# A nanobody against a Vibrio glycosyl transferase family protein

The target was a glycosyl transferase family 28 C-terminal domain-containing protein from the Vibrio harveyi group.

Target sequence: MKILVTVGTTRFDALVNAAKALNSEEVFIQHANPKLENEIRNGVVFADNIQDYYQQADLIICHAGAGTIYHLLELGKKLIVVPNFERIDKHQSDLAKYVEKQGYGLVAWDIAQLSALVEQSKNFVPREYQPVKFNKFDEILSFLSQKNKPK

Starting nanobody: QVQLVESGGGLVQAGDSLRLSCAASGRISVWGPMGWFRQALGKEREFVAVINMVDGSTYYTDSVKGRFTISRDNAKNTVYLQMNSLKPEDTAVYYCARQKYYNRAALYNPDEYDYWGQGTQVTVSS

In silico complex, binder last:
């Protein structure tokens, strides 16, 4: 099972350390910490093309950033969401609860659970996420096409 | 047990083209990059080209830029080296290599590659 761990643009050393403790050749870590560039095998500070890493992974362990979570849900990716326990953000906490309650993904409320959640993910079937379209131009074009269709 | 098998070497004249192939078999992490080194008689093994098997990013030694193209087929765990406009200086044994773990800072360093093929001879006559 190919696993991508991604922390986004801000360091999340607790997640990086938990990902290293998985001790698996199938784990790749995007860690946002230039000081670790030569210390983490199967790791990068930032990926040149993170989308190809998303597509390659069977499971994505990600920080609780809204942009990252919604994008990965739109791609249909299997997720373990890890809130940053060192800095509790109500928005991130609420988003993680929503993801879990809806059945869209798993959540590591305790980072010590990460290994067990990885195992649980093998049998987890996420609910399909239906994204809200944000491109109003496409919506306008579709509307105009319907009005111009011959009857 | 990981095995790398090169093919496509041979004897050609300057200006000719060759295409090398390297098929990887065994249990292989997807994350490690794969590429080519070469060793001319009496010289140390040198970096030629490598491709990131995840995102397709490519890296070349300066002497082959614009002439050689590395490519991949992930479904077959195979990389190819298209060698155009060959020169006598390109004469070497070409080795396929793969890192077990991705190490971007050491892509050019043969000591950082864990799996090696047996090599295939490329000879370019003037």
């Amino acid at each position: 099972m190919k696993i991508l761990v991604t922390v986004g643009t801000t360091r999340f050393d607790a997640l990086v350390n938990a990902a290293k403790a998985l001790n698996s050749e199938e784990v790749f870590i995007q860690h946002a910490n230039p000081k670790l560039e030569n210390e983490i095998r199967n790791g990068v500070v930032f990926a040149d093309n993170i989308q190809d890493y998303y597509q390659q992974a069977d499971l994505i362990i990600c920080h609780a950033g809204a942009g990252t979570i919604y994008h990965l849900l739109e791609l249909g990716k299997k997720l373990i969401v890890v809130p940053n326990f060192e800095r509790i953000d109500k928005h991130q906490s609420d988003l993680a609860k929503y993801v879990e309650k809806q059945g869209y993904g798993l959540v590591a409320w305790d980072i010590a659970q990460l290994s067990a959640l990885v195992e649980q993910s093998k049998n987890f079937v996420p609910r399909e996420y239906q994204p809200v379209k944000f491109n109003k131009f496409d919506e306008i074009l579709s509307f105009l096409s319907q009005k111009n269709k011959p009857k | 047990q990981v095995q790398l098998v090169e093919s496509g070497g041979g004897l050609v004249q300057a200006g000719d083209s060759l295409r090398l192939s390297c098929a990887a078999s065994g249990r292989i992490s997807v994350w490690g990059p794969m590429g080519w080194f070469r060793q001319a008689l009496g010289k140390e093994r040198e970096f030629v080209a490598v491709i990131n098997m995840v995102d397709g990013s490519t890296y070349y030694t300066d002497s082959v830029k614009g002439r050689f193209t590395i490519s991949r087929d992930n479904a077959k765990n195979t990389v190819y080296l298209q060698m155009n406009s060959l020169k006598p200086e390109d004469t070497a044994v070409y080795y396929c290599a793969r890192q077990k773990y991705y190490n971007r800072a050491a892509l050019y360093n043969p000591d950082e590659y864990d799996y090696w093929g047996q090599g295939t001879q490329v000879t370019v006559s003037s």

The site combined a strand bearing F28, a helix bearing D52, Y53 and Q56, and loops carrying K2, E25, E26, R41, N42 and V44. In the starting nanobody, W31 of CDR1 lay among target F28, N42 and Y53, CDR2 met the helix, and CDR3 ran along the loops. Numbering is sequential along each chain and follows no antibody scheme.

All structures and binding effects here were computed, not measured in a laboratory. Each step made replacements in the current lead, the best nanobody up to that point.

## Step 1: S to P at position 29, Y to H at position 59

These replacements appeared beneficial to predicted binding. Binder S29 in CDR1 had hydrogen-bonded to the backbone of target E25, and Y59 in CDR2 had grazed target D48. Neither new residue kept a stable contact, and binder V30 lost its packing against target Q56, so the contacts did not explain the gain. Proline may have stiffened CDR1 in a useful shape. Both replacements were carried forward.

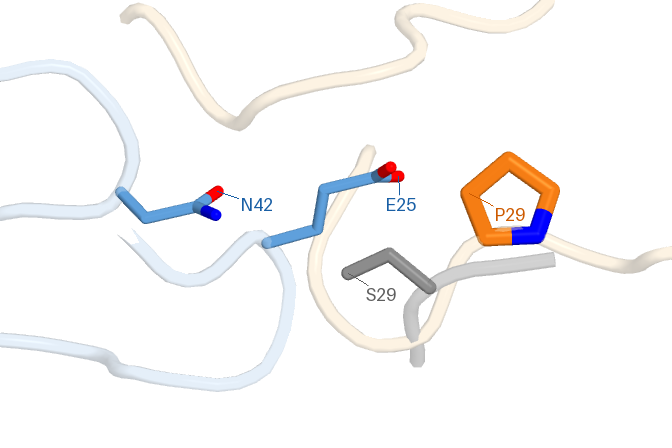
S to P at position 29 near target E25 and N42, with the old side chain gray, the new one orange and target residues blue. Only one of the repeated predictions is pictured each time, with dashes for its possible hydrogen bonds; a bond that most other predictions lack is treated as absent in the text.

## Step 2: V to I at position 30, V to A at position 54

Predicted binding deteriorated sharply against the current lead. Binder V30 had rested against target K2, and V54 in CDR2 against target D52 and Y53, but the variant could not be placed reliably. Alanine may have covered too little of the tyrosine ring, or isoleucine may have crowded CDR1. Neither was kept.

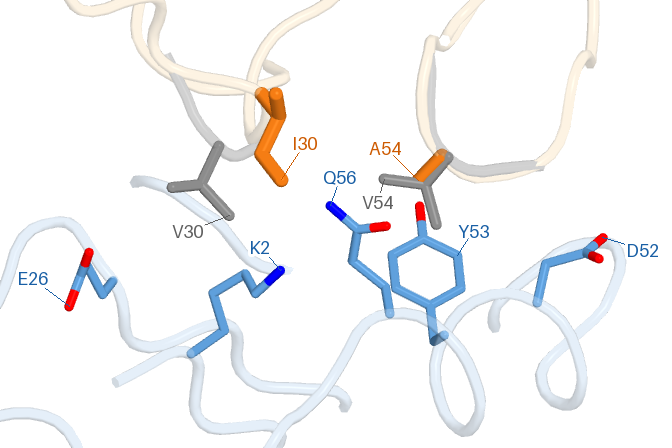
V to I at position 30 and V to A at position 54, overlaid on the earlier pose near target K2, D52 and Y53.

## Step 3: D to S at position 55, Y to G at position 102

Modelled binding with this pair worsened greatly, and it was dropped. Binder D55 had lain against target D52 and Y53, close to the like charge of D48. In CDR3, Y102 had covered target F28 and V44 while its backbone hydrogen-bonded to target N42. No dependable pose remained, suggesting that losing the ring and loosening the backbone outweighed any relief of charge repulsion.

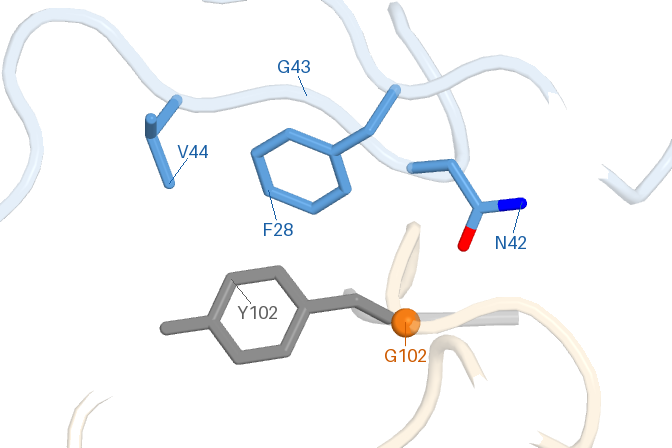
Y to G at position 102, overlaid on the earlier pose near target F28, N42 and V44.

## Step 4: V to F at position 54, Y to N at position 101

Once these replacements were made, the nanobody was expected to grip far more loosely than the current lead, which stayed. The variant's placement was uncertain. Phenylalanine may have been too large for valine's spot on the target helix, while asparagine offered less surface than binder Y101 had spread across target E25, R41 and N42.

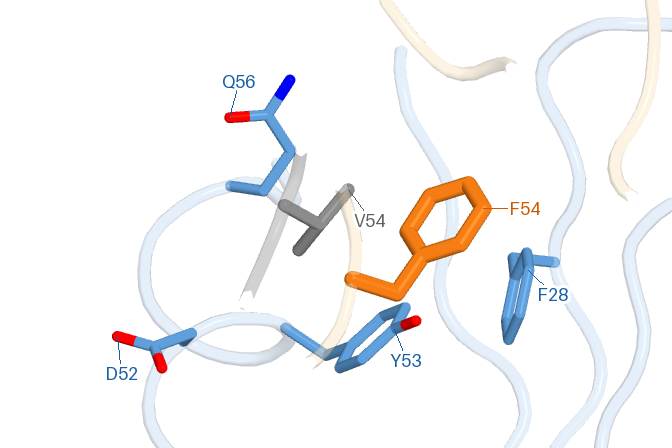
V to F at position 54, overlaid on the earlier pose near target D52, Y53 and Q56.

## Step 5: V to Q at position 30, V to Y at position 54

The prediction placed this pair far below the current lead, and it was discarded. Two compact valines, one against target K2 and the other against target D52 and Y53, became larger, more polar residues. Poor fit was plausible, but no pose was trustworthy enough to show it.

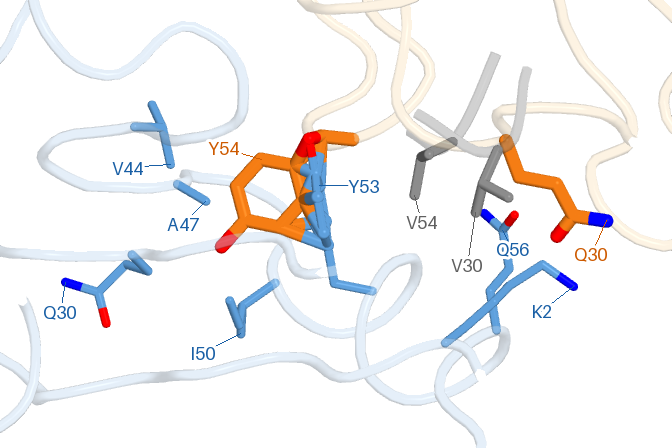
V to Q at position 30 and V to Y at position 54, with target K2, V44, Y53 and Q56.

## Step 6: N to S at position 52, Y to F at position 102

These replacements appeared strongly detrimental to predicted binding and were not kept. Binder F102 preserved tyrosine's packing and backbone hydrogen bonds. In CDR2, however, S52 lost asparagine's hydrogen bond to target Y53, and binder S57 lost one to target D48. That suggested serine was too short, though a role for the missing tyrosine hydroxyl could not be excluded.

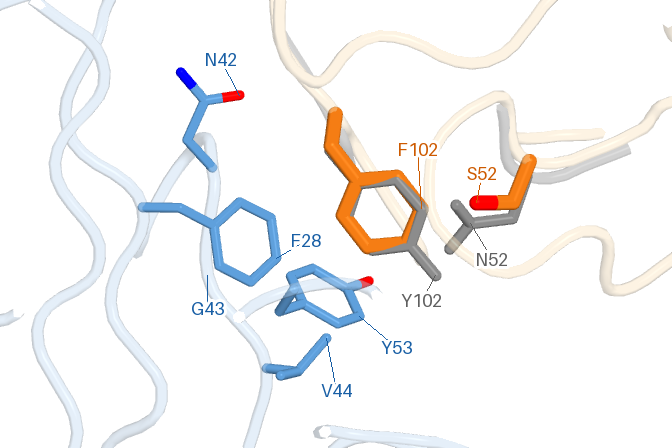
N to S at position 52 and Y to F at position 102, with target F28, N42, V44 and Y53.

## Step 7: V to P at position 54, R to N at position 104

Computed binding fell steeply, leaving the current lead in place. The variant had no convincing pose. Binder R104 in CDR3 had only brushed target E37, so suspicion fell on proline, which removes a backbone hydrogen-bond donor and could have distorted CDR2 where valine met the target helix.

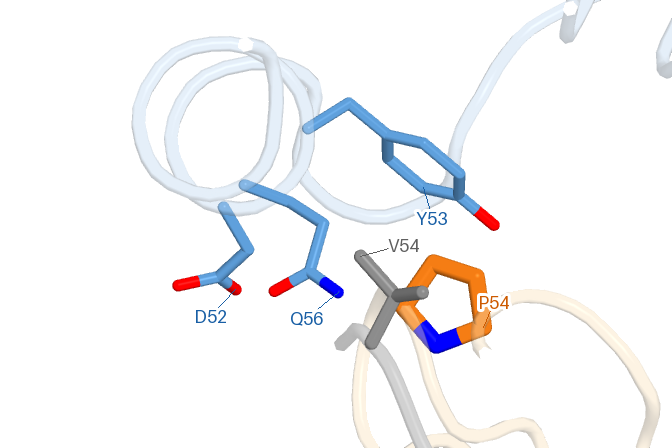
V to P at position 54, overlaid on the earlier pose near target D52, Y53 and Q56.

## Step 8: Y to R at positions 101 and 102

Predicted binding with two arginines worsened greatly, and both were dropped. The nanobody adopted a different pose in which neither held a contact. The tyrosines had covered target R41, N42, F28 and V44, and flexible cations probably made a poor match for a hydrophobic patch bordered by another arginine.

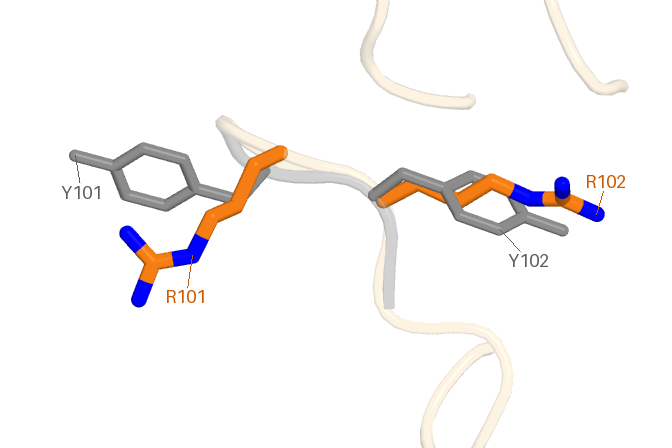
Y to R at positions 101 and 102, with the old binder overlaid on the new pose and no target residue close enough to draw.

## Step 9: N to K at position 52, V to H at position 54

With these changes, the expected grip was far looser, and the current lead stood. The pose shifted: binder K52 lost the hydrogen bond to target Y53, and H54 left the target helix for target V44. Binder S57 and A105 also lost contact with target D48 and N38, respectively. The larger side chains seemed not to fit where CDR2 had sat.

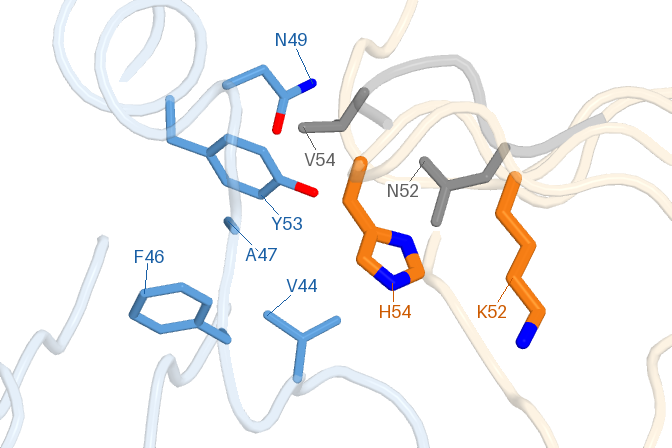
N to K at position 52 and V to H at position 54 near target V44, F46 and Y53, with the old binder overlaid on the new pose.

## Step 10: R to T at position 104, A to V at position 105

The calculation put this CDR3 pair below the current lead, so it was set aside. Binder T104 still grazed target E37 and V105 still lay against target N38, although binder S57 lost its bond to target D48. These contacts explained little; adjacent beta-branched residues may have strained the loop.

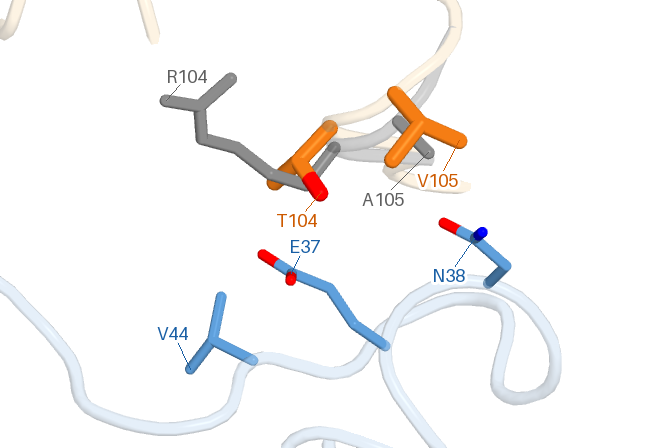
R to T at position 104 and A to V at position 105, with target E37, N38 and V44.

## Step 11: Y to K at position 101, Y to M at position 102

This pair appeared highly detrimental to modelled binding and was rejected. In an altered pose, binder K101 had no lasting contact and M102 only skimmed target E26. Losing both rings probably removed the packing that had seated CDR3 across target F28 and the R41 loop.

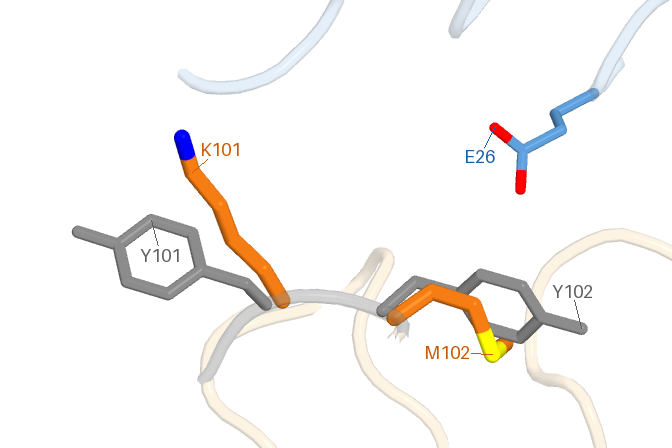
Y to K at position 101 and Y to M at position 102 near target E26, with the old binder overlaid on the new pose.

## Step 12: D to K at position 55, Y to V at position 102

Predicted binding deteriorated severely, and the current lead remained. Lysine might have complemented target D48 and D52 better than aspartate, but no reliable pose emerged. Valine probably could not span target F28 and V44 as tyrosine had, so the effect of the charge reversal stayed unresolved.

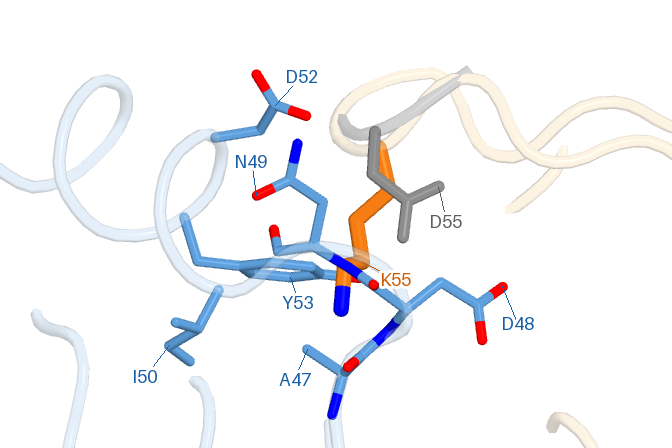
D to K at position 55, overlaid on the earlier pose near target D48, D52 and Y53.

## Step 13: V to S at position 54, K to Y at position 100

Computed binding with these replacements was far worse, and neither was retained. Serine removed nonpolar surface that had faced target Y53, while tyrosine removed the charge behind binder K100's salt bridge to target E25. Either loss could have accounted for the lack of a credible pose.

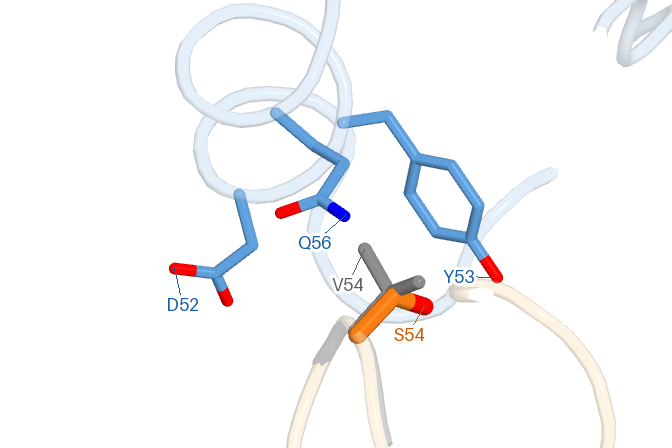
V to S at position 54, overlaid on the earlier pose near target D52, Y53 and Q56.

## Step 14: D to G at position 55, Y to H at position 102

After these replacements, the nanobody was predicted to hold far more loosely, and the current lead stayed. Binder G55 only grazed target D52. Binder H102 kept target F28 but lost V44, and its backbone now paired with target R41 and G43. Binder Y101 gained a hydrogen bond to target R41, but W31 and A105 lost their packing against target Y53 and N38, respectively. The new bonds apparently did not repay the lost packing.

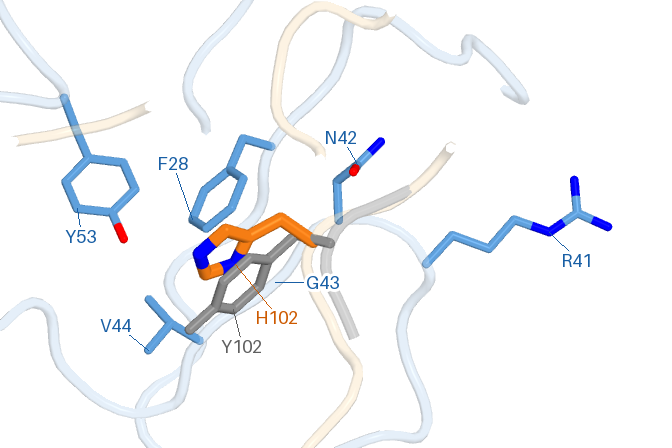
Y to H at position 102, with target F28, R41, N42, G43 and V44.

## Step 15: Y to M at position 101, R to G at position 104

The prediction placed this pair above the current lead, and both were carried forward. Binder M101 retained packing against target E25, R41 and N42 and added a backbone hydrogen bond to R41, while G104 gave up the glancing contact with target E37.

Elsewhere, binder E112 gained a salt bridge to target R41, K100 packed against target E25, and V30 gained a backbone hydrogen bond to target Q56. Flexible methionine, glycine's backbone freedom, or both may have let CDR3 settle closer. Binder S57 again lost its bond to target D48, which suggested that bond was dispensable.

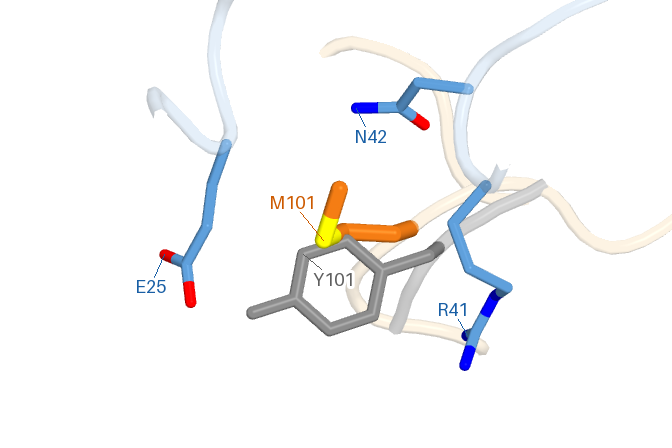
Y to M at position 101, with target E25, R41 and N42.

## Step 16: D to E at position 55, N to D at position 103

These replacements appeared very damaging to predicted binding and were dropped. Binder D55 had lain against target D52, and N103 in CDR3 against target R41. Glutamate may have pushed its charge toward target D52, though aspartate might have suited the arginine. Without a dependable pose, the cause stayed unclear.

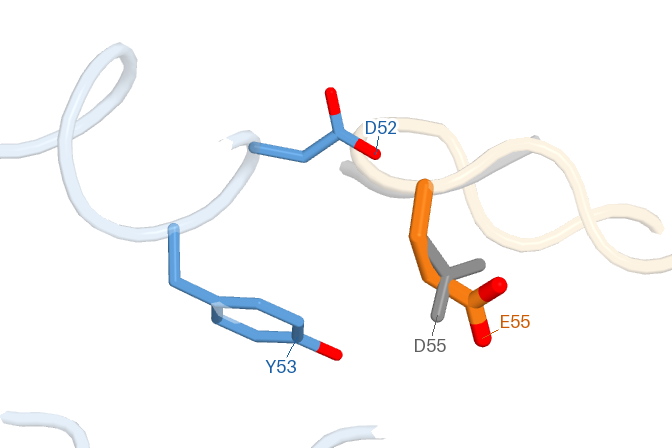
D to E at position 55, overlaid on the earlier pose near target D52 and Y53.

## Step 17: R to W at position 27, Y to L at position 102

Modelled binding fell far below that of the current lead, and neither replacement was kept. The pose was uncertain. Binder R27 in CDR1 had made no stable contact, so leucine was the likelier cause: although hydrophobic, it lacked the flat ring that had covered target F28 and V44.

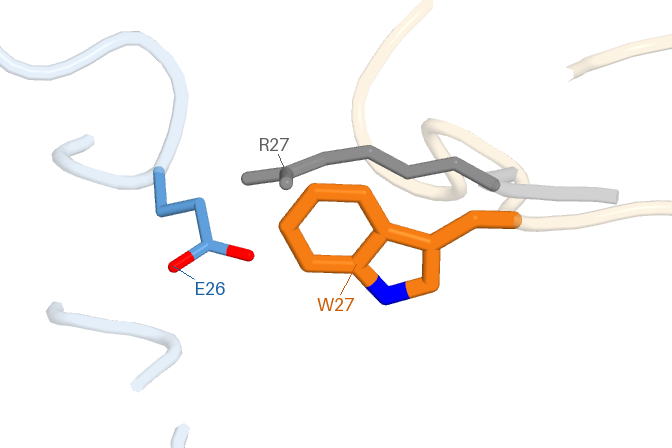
R to W at position 27, overlaid on the earlier pose near target E26.

## The final design and what the target wants

The best design came from step 15 and was predicted to bind far better than the start, with a confidently modelled interface. It carried S to P at position 29, Y to H at position 59, Y to M at position 101 and R to G at position 104.

Final nanobody: QVQLVESGGGLVQAGDSLRLSCAASGRIPVWGPMGWFRQALGKEREFVAVINMVDGSTHYTDSVKGRFTISRDNAKNTVYLQMNSLKPEDTAVYYCARQKMYNGAALYNPDEYDYWGQGTQVTVSS

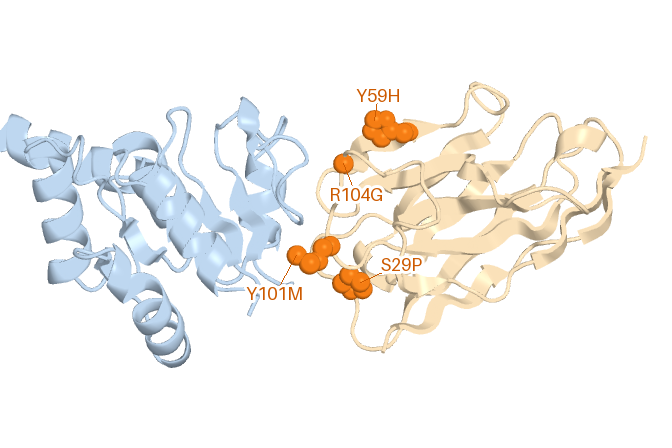
The final complex, with the target pale blue, the binder pale orange and side chains that differ from the start as orange spheres.

The predictions favored an aromatic core, with binder W31 against target F28 and Y53, and binder Y102 over target F28 and V44, each also hydrogen-bonded to the target backbone. Along the target helix they favored compact valines at binder positions 30 and 54, with binder N52 bonding to target Y53 and D55 left in place. In CDR3 they favored complementary charges, K100 for target E25 and E112 for target R41, alongside flexible M101, tiny G104 and small A105.

W31 and E112 were never varied, and replacements always came in pairs, so these preferences remained inferences. Within that limit, the predictions argued against resizing binder V54 or making it polar, giving up the N52 hydrogen bond, putting a positive charge at position 101, or replacing Y102. They favored changes around the core that left its packing intact.